Nanobody design against the FAD assembly factor SdhE

The binder covered a mostly helical surface of SdhE from Gammaproteobacteria, where acidic and polar side chains bordered a hydrophobic patch. Nothing was measured in the lab: every structure was computed, and each effect was judged from a prediction of the interface.

Target sequence: MSQDKYDLRKIKWRSRRGMRELDQLCDNYLENYFEKAPDEEKDLYLSLLDMQDPELYALLMHKAPYPNEAIKALVLKMNPHLLED

Starting nanobody (VHH, 126 residues): QVQLQESGGGLVQAGGSLRLSCAASGNTYYLISMGWYRQAPGKERELVASISLVGSTYYADSVKGRFTISRDNAKNTVYLQMNSLKPEDTAVYYCAAGTTDLGRRGGGRGSGYIYWGQGTQVTVSS

In silico complex, binder last:
């Protein structure tokens, strides 16, 4: 029944960080964007799930510089509050 | 796919320095960690140094204070500055780049993939 590396149940399990802020951002992305995303964006999201929690938090809350435009675009989808004035 | 191209190895006298470079090409934006492993004859491959997507570094105890890893995001290139080299640093050095954190496990399952360079020989003579 698994589709491939984009099995949403497995990805949801991997997305559970046990840190409230991270869990909310990951849930938002999985509910609203992941299934529709291009494979390149899906692969990037899966890589971010392998970051350590403090580093992922720093990235998603824009406490660290964006390393490239693809990461910036994904972070803005995951945390849309960064777009508020 | 990611390809890694290493350079900078060679023969050096004890106490000397070398700088290794590794350029990544292909679909590199998936990479969240890059680093260097080494393997001496008869020994297991070991992580020497790594640098994360946000710049956090790891060093093996045997090289702390002597080696410095750095990363140029614009060039997708990682560097290992090796100072105060000792004969026991003699090994093949492999560039590695991962869709997972090479230095320490993250909050995920460690299910990512590691890309490897061909290796470059570093020989430190007494």
């Amino acid at each position: 029944m698994s589709q491939d590396k984009y099995d949403l149940r497995k990805i949801k399990w991997r997305s559970r960080r046990g840190m409230r802020e991270l869990d909310q951002l990951c849930d938002n992305y999985l509910e609203n964007y992941f299934e529709k995303a291009p494979d390149e964006e899906k692969d990037l999201y899966l890589s971010l799930l392998d970051m350590q929690d403090p580093e992922l938090y720093a990235l998603l809350m824009h406490k660290a510089p964006y390393p490239n435009e693809a990461i910036k675009a994904l972070v803005l989808k995951m945390n849309p509050h960064l777009l508020e004035d | 796919q990611v390809q890694l191209q290493e350079s900078g190895g060679g023969l050096v006298q004890a106490g000397g320095s070398l700088r290794l470079s590794c350029a990544a090409s292909g679909n590199t934006y998936y990479l969240i960690s890059m680093g260097w492993y080494r393997q001496a004859p008869g020994k297991e491959r070991e992580l020497v140094a790594s640098i994360s997507l946000v710049g956090s570094t790891y060093y093996a105890d045997s090289v702390k204070g002597r080696f410095t890893i750095s990363r140029d995001n614009a060039k997708n290139t990682v560097y290992l500055q090796m100072n105060s080299l000792k004969p026991e640093d003699t090994a093949v050095y492999y560039c590695a780049a991962g869709t997972t954190d090479l230095g320490r496990r993250g909050g995920g399952r460690g299910s990512g993939y590691i890309y490897w360079g061909q290796g470059t020989q570093v020989t430190v003579s007494s």

Numbering is sequential along each chain rather than following an antibody scheme. At the start, the binder's CDR1 lay along the target helix carrying E40, D43 and S47. CDR2 covered the target's M51, P67 and I71 and reached E55, while CDR3 met its D50, Q52 and W13. Each mutant was made from, and compared with, the best design up to that point, called the template.

1. With S52G+S56R in CDR2, the binder was predicted to bind the target better. Both serines had hydrogen-bonded to the target's E55. G52 made no lasting contact, R56 packed against E55, and the binder's T100 gained a hydrogen bond to the target's D50. A long, positive side chain plausibly suited this acidic spot, but neither replacement was tested alone. This mutant became the template.

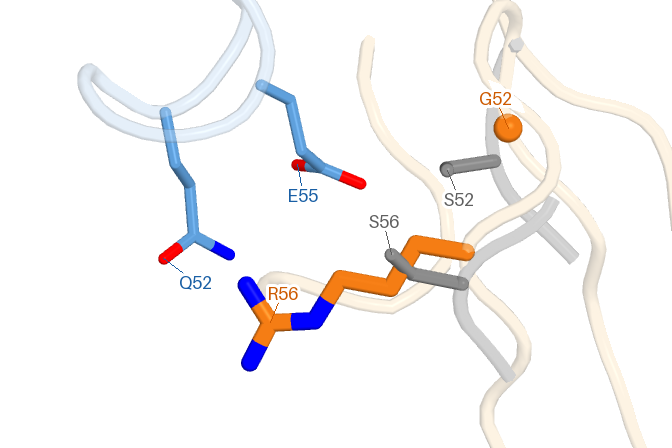
S52G+S56R near the target's Q52 and E55, with old side chains in gray, new ones in orange and target residues in blue. Throughout, dashed lines are the polar contacts of just the one model drawn; the description keeps to bonds found in a majority of the models.

2. Predicted binding under D101S+Y113P in CDR3 was severely impaired. D101 had hydrogen-bonded to the target's Q52, whereas Y113 had no stable contact. The mutant could not be placed reliably on the target. Losing the bond may have mattered, or proline may have distorted the loop; the two effects could not be separated. The template was kept.

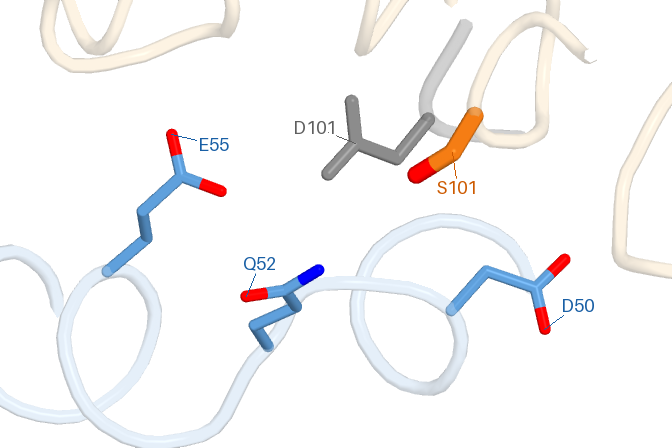
D101S with the target's D50, Q52 and E55.

3. Following R104Y+G110F in CDR3, the binder was expected to bind about as tightly as the template. Y104 rested against the target's Q52 as arginine had. G110 had grazed the target's R14 and D50, but F110 found no regular partner, and the binder's D101 lost its hydrogen bond to Q52. The added rings brought no evident benefit and were not kept.

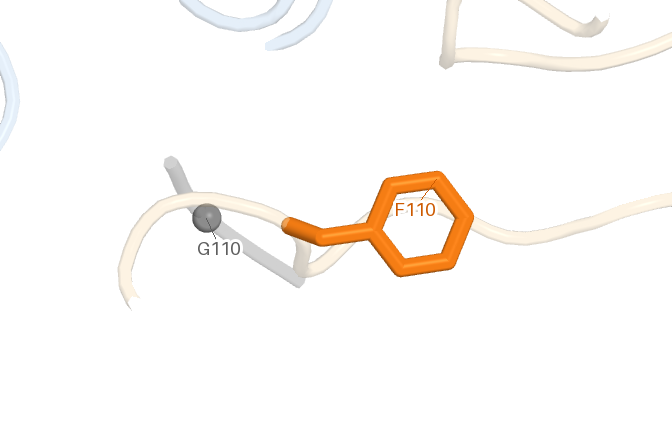
G110F, with the old binder laid onto the new pose and no target residue near enough to draw.

4. Modelled binding after L53I in CDR2 was stronger. Leucine had packed against the target's M51, P67 and I71, and isoleucine retained only the first two. The binder's R104 also left the target's Q52. These losses did not explain the gain, though a side chain branched close to the backbone may have steadied the loop over the hydrophobic patch. The replacement was carried forward.

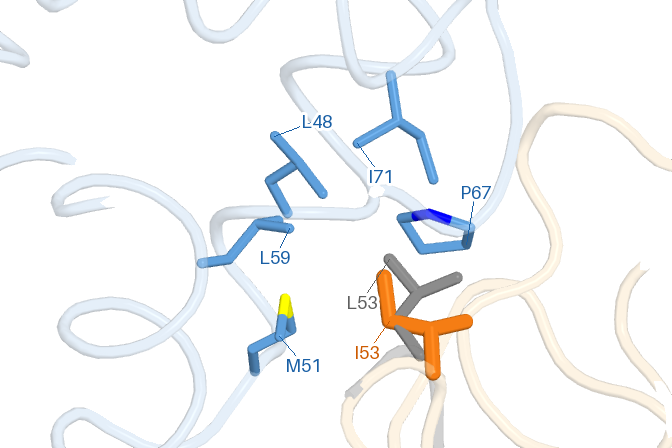
L53I among the target's L48, M51, L59, P67 and I71.

5. V54H, applied to CDR2, yielded a much looser binder in the prediction. Valine had fitted against the target's E55, L59 and A64, and with histidine no dependable complex emerged. A larger, polar ring probably did not fit this partly hydrophobic niche. V54 stayed.

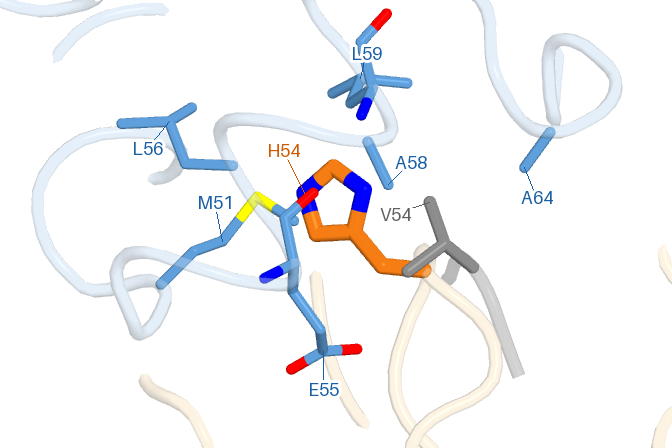
V54H laid onto the earlier design's pose, beside the target's M51, E55, L56, A58, L59 and A64.

6. The predicted interface for R109K in CDR3 was likely about as good as the template's. Arginine had packed against the target's R14 and hydrogen-bonded to its backbone, but lay near the similarly charged R17. Lysine leaned on the target's W13 instead. The arginine's particular contacts therefore seemed dispensable, and the template was unchanged.

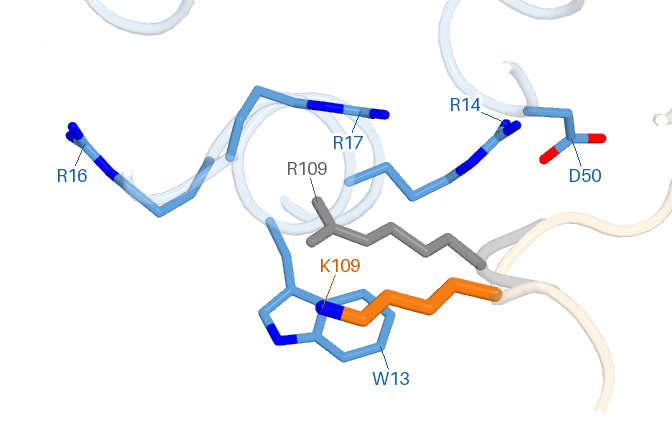
R109K with the target's W13, R14, R16, R17 and D50.

7. With G112A in CDR3, the binder was predicted to bind worse. Glycine and alanine both only brushed the target's D50, so contacts did not account for the decline. The loop may have needed a backbone shape that glycine adopts more easily. G112 was retained.

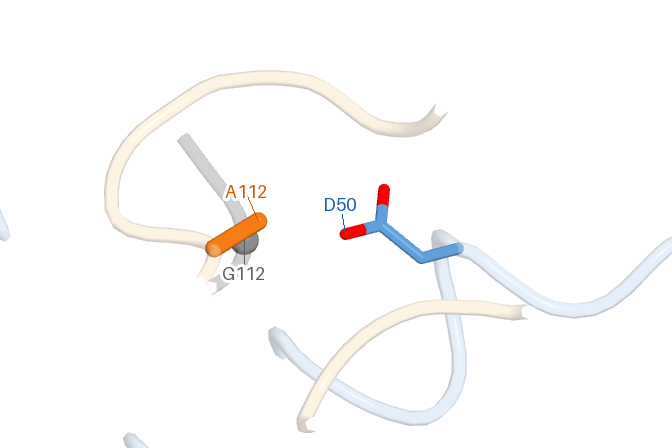
G112A beside the target's D50.

8. Computed binding under I53V in CDR2 was essentially preserved. Valine covered the target's M51 and P67 just as isoleucine did. Both branch at the first side-chain carbon, consistent with that shape mattering more than length here. I53 remained in the template.

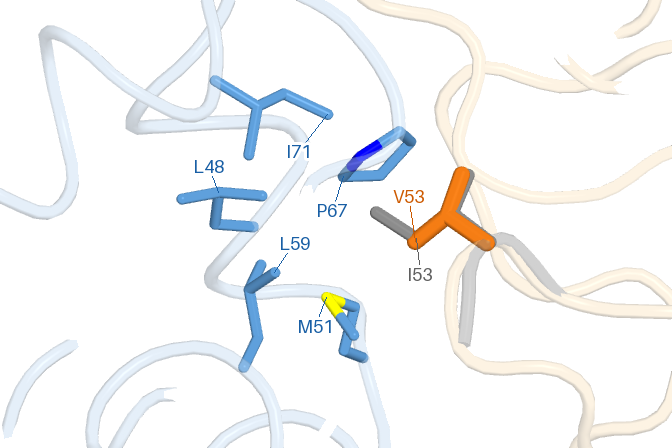
I53V among the target's L48, M51, L59, P67 and I71.

9. Following I32L in CDR1, the binder was expected to bind far less tightly. Isoleucine had sat against the target's S47, D50 and M51, in the middle of the site, and the leucine mutant had no trustworthy pose. Since the two residues match in size and are similarly hydrophobic, the position appeared to demand a precise shape. The replacement was dropped.

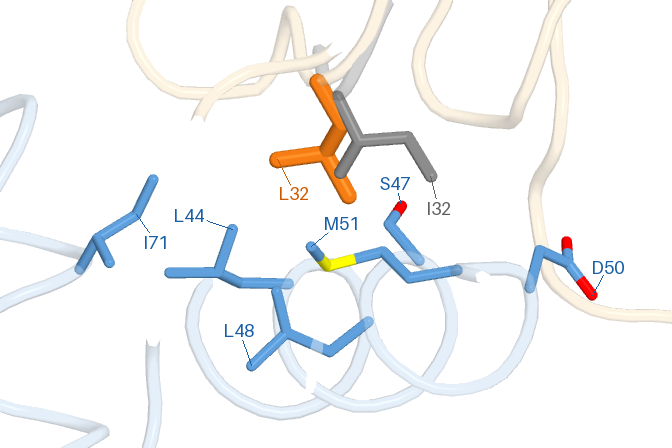
I32L with the target's L44, S47, L48, D50, M51 and I71.

10. Modelled binding after Y30P in CDR1 was much weaker. Tyrosine had packed against the target's D43 and L44, with a hydrogen bond from the binder's backbone to S47. The proline mutant could not be docked with confidence. Proline lacks an amide hydrogen and restricts the backbone, either of which could have upset the fit along this helix. The template stood.

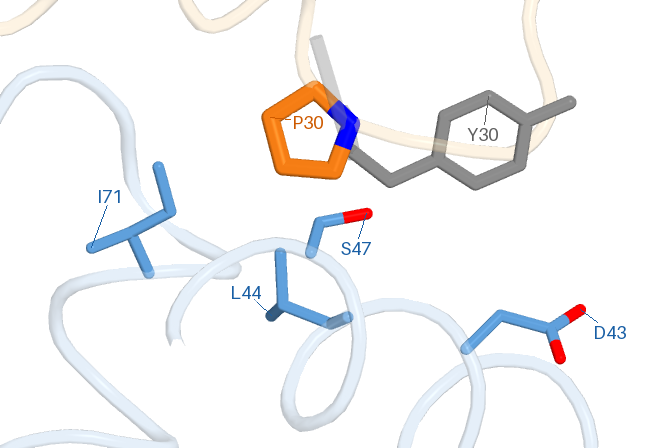
Y30P with the target's D43, L44, S47 and I71.

11. Y30N, applied to the same CDR1 position, yielded a tighter binder in the prediction. Asparagine gave up the target's D43 but kept the L44 contact and the backbone bond to S47. The binder's Y29 now also reached L44, and its T99 gained a backbone hydrogen bond to S47. A smaller residue that left the backbone free may have let the neighbors settle closer. This mutant became the template.

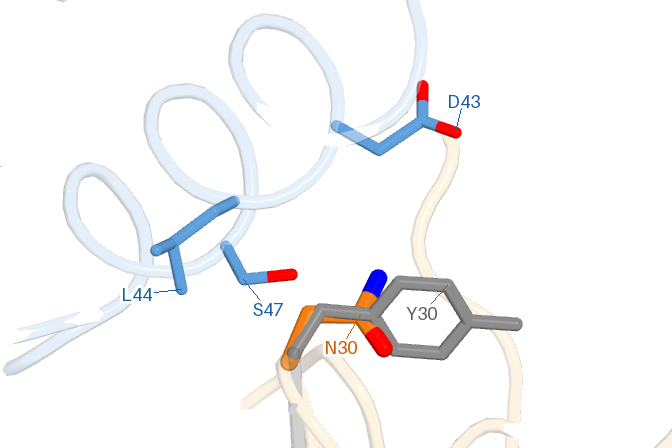
Y30N with the target's D43, L44 and S47.

12. The predicted interface for T99W in CDR3 was likely far worse than the template's. Threonine's backbone bond to the target's S47 gave way to glancing contacts with D43, S47 and D50. Although the binder's Y29 picked up the target's A70, its N30 lost the backbone bond to S47 and its D101 the bond to Q52. The bulky ring probably pushed the loops out of position. T99 stayed.

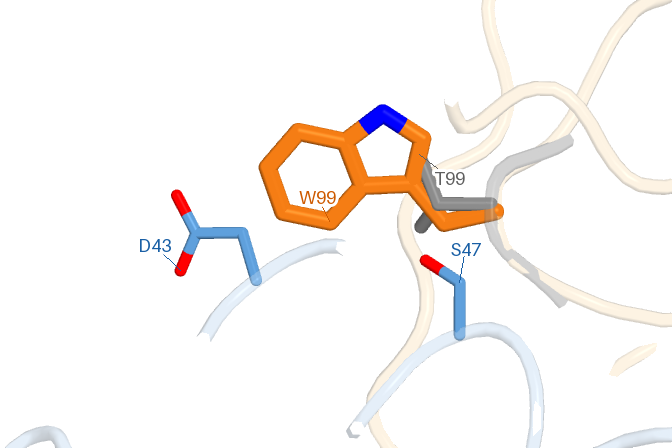
T99W beside the target's D43 and S47.

13. With S111H in CDR3, the binder was predicted to bind about equally well. Serine had no consistent partner, while histidine packed against the target's R14 and L46. Extra contact at this edge was apparently not enough by itself, and the replacement was not kept.

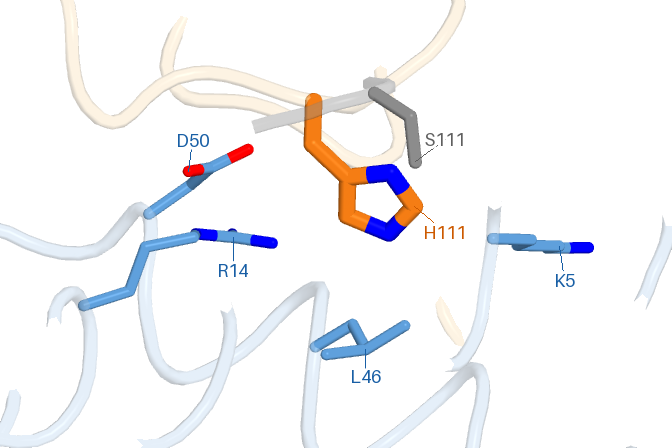
S111H with the target's K5, R14, L46 and D50.

14. Computed binding under R56K in CDR2 was roughly preserved. Lysine lay against the target's E55 as arginine had, and also formed a salt bridge with it. Either long, positive side chain seemed to serve, with no net gain from the bridge. R56 remained.

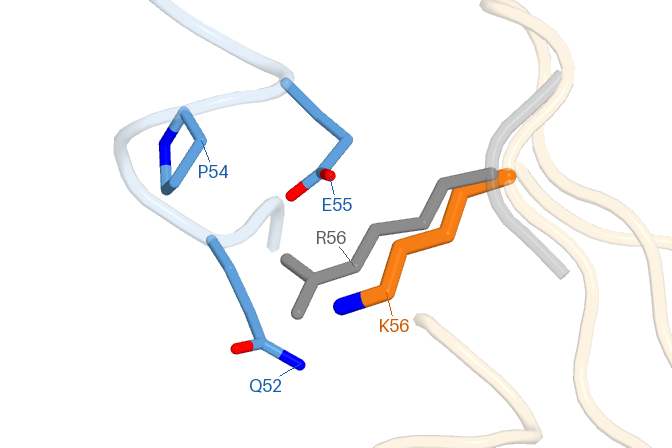
R56K with the target's Q52, P54 and E55.

15. Following S111D in CDR3, the binder was expected to bind about as tightly as the template. Where serine had made no lasting contact, aspartate just skimmed the target's K10. The opposite charges probably met too loosely to help, and the template was unchanged.

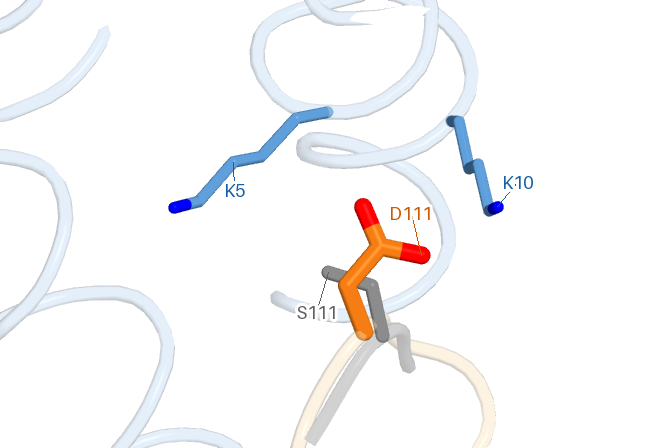
S111D near the target's K5 and K10.

16. Modelled binding after D101R+S111N in CDR3 was stronger. D101 had hydrogen-bonded to the target's Q52, whereas R101 packed against it and bonded to the backbone of D50. Unlike serine, N111 packed against the target's R14 and made a backbone hydrogen bond with D50. The binder's N30 lost its backbone bond to S47. Reversing the charge near the target's acidic D50 and E55 may have helped, but neither replacement was isolated. Both were kept.

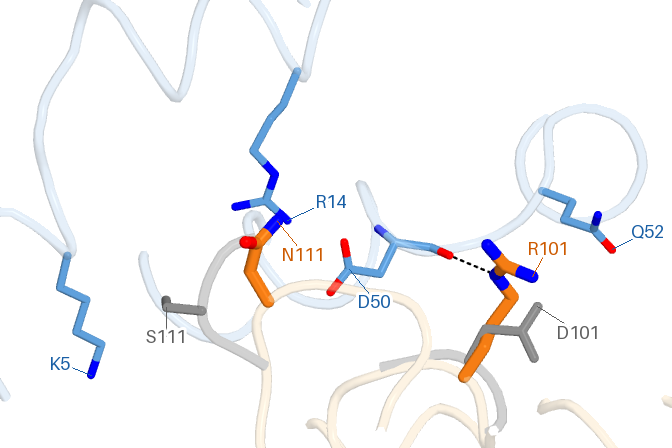
D101R+S111N with the target's K5, R14, D50 and Q52.

Mutant 16 was the best design overall, carrying Y30N+S52G+L53I+S56R+D101R+S111N. Its interface was modelled with confidence, and it was predicted to bind far better than the starting nanobody.

Final sequence: QVQLQESGGGLVQAGGSLRLSCAASGNTYNLISMGWYRQAPGKERELVASIGIVGRTYYADSVKGRFTISRDNAKNTVYLQMNSLKPEDTAVYYCAAGTTRLGRRGGGRGNGYIYWGQGTQVTVSS

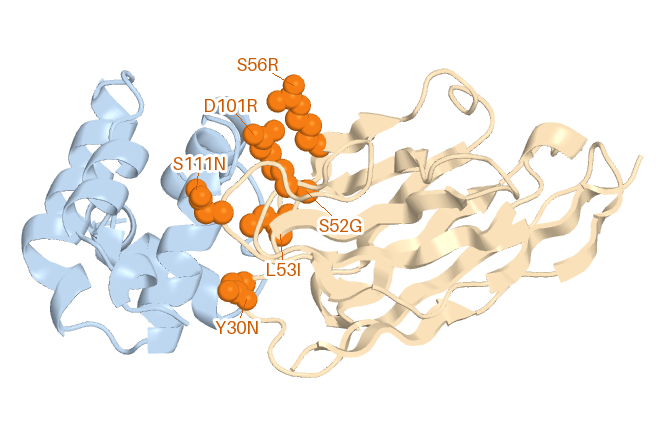
The whole final complex, with the target in pale blue, the binder in pale orange and side chains that differ from the start as orange spheres.

Against this target, the predictions favored a closely fitted hydrophobic center. That meant the binder's I32 against the target's S47, D50 and M51, isoleucine or valine at binder position 53 over M51 and P67, and the small V54 against L59 and A64. Along the neighboring helix, they favored asparagine at binder position 30, which in the final design hydrogen-bonded to the target's S47 and shared L44 with the binder's Y29. The compact T99 supplied a backbone bond to the same serine.

At the acidic rim, the favored designs had arginine or lysine at binder position 56 facing the target's E55, and the binder's T100, R101 and N111 hydrogen-bonding around D50. R56, R101 and N111 each arrived as half of a pair, so their individual worth remained uncertain. The replacements tried at binder positions 104, 109 and 110, and at 111 alone, made little difference. The predictions argued against proline at binder position 30, leucine at 32, bulky rings at 54 or 99, alanine in place of G112, and the D101S+Y113P pair.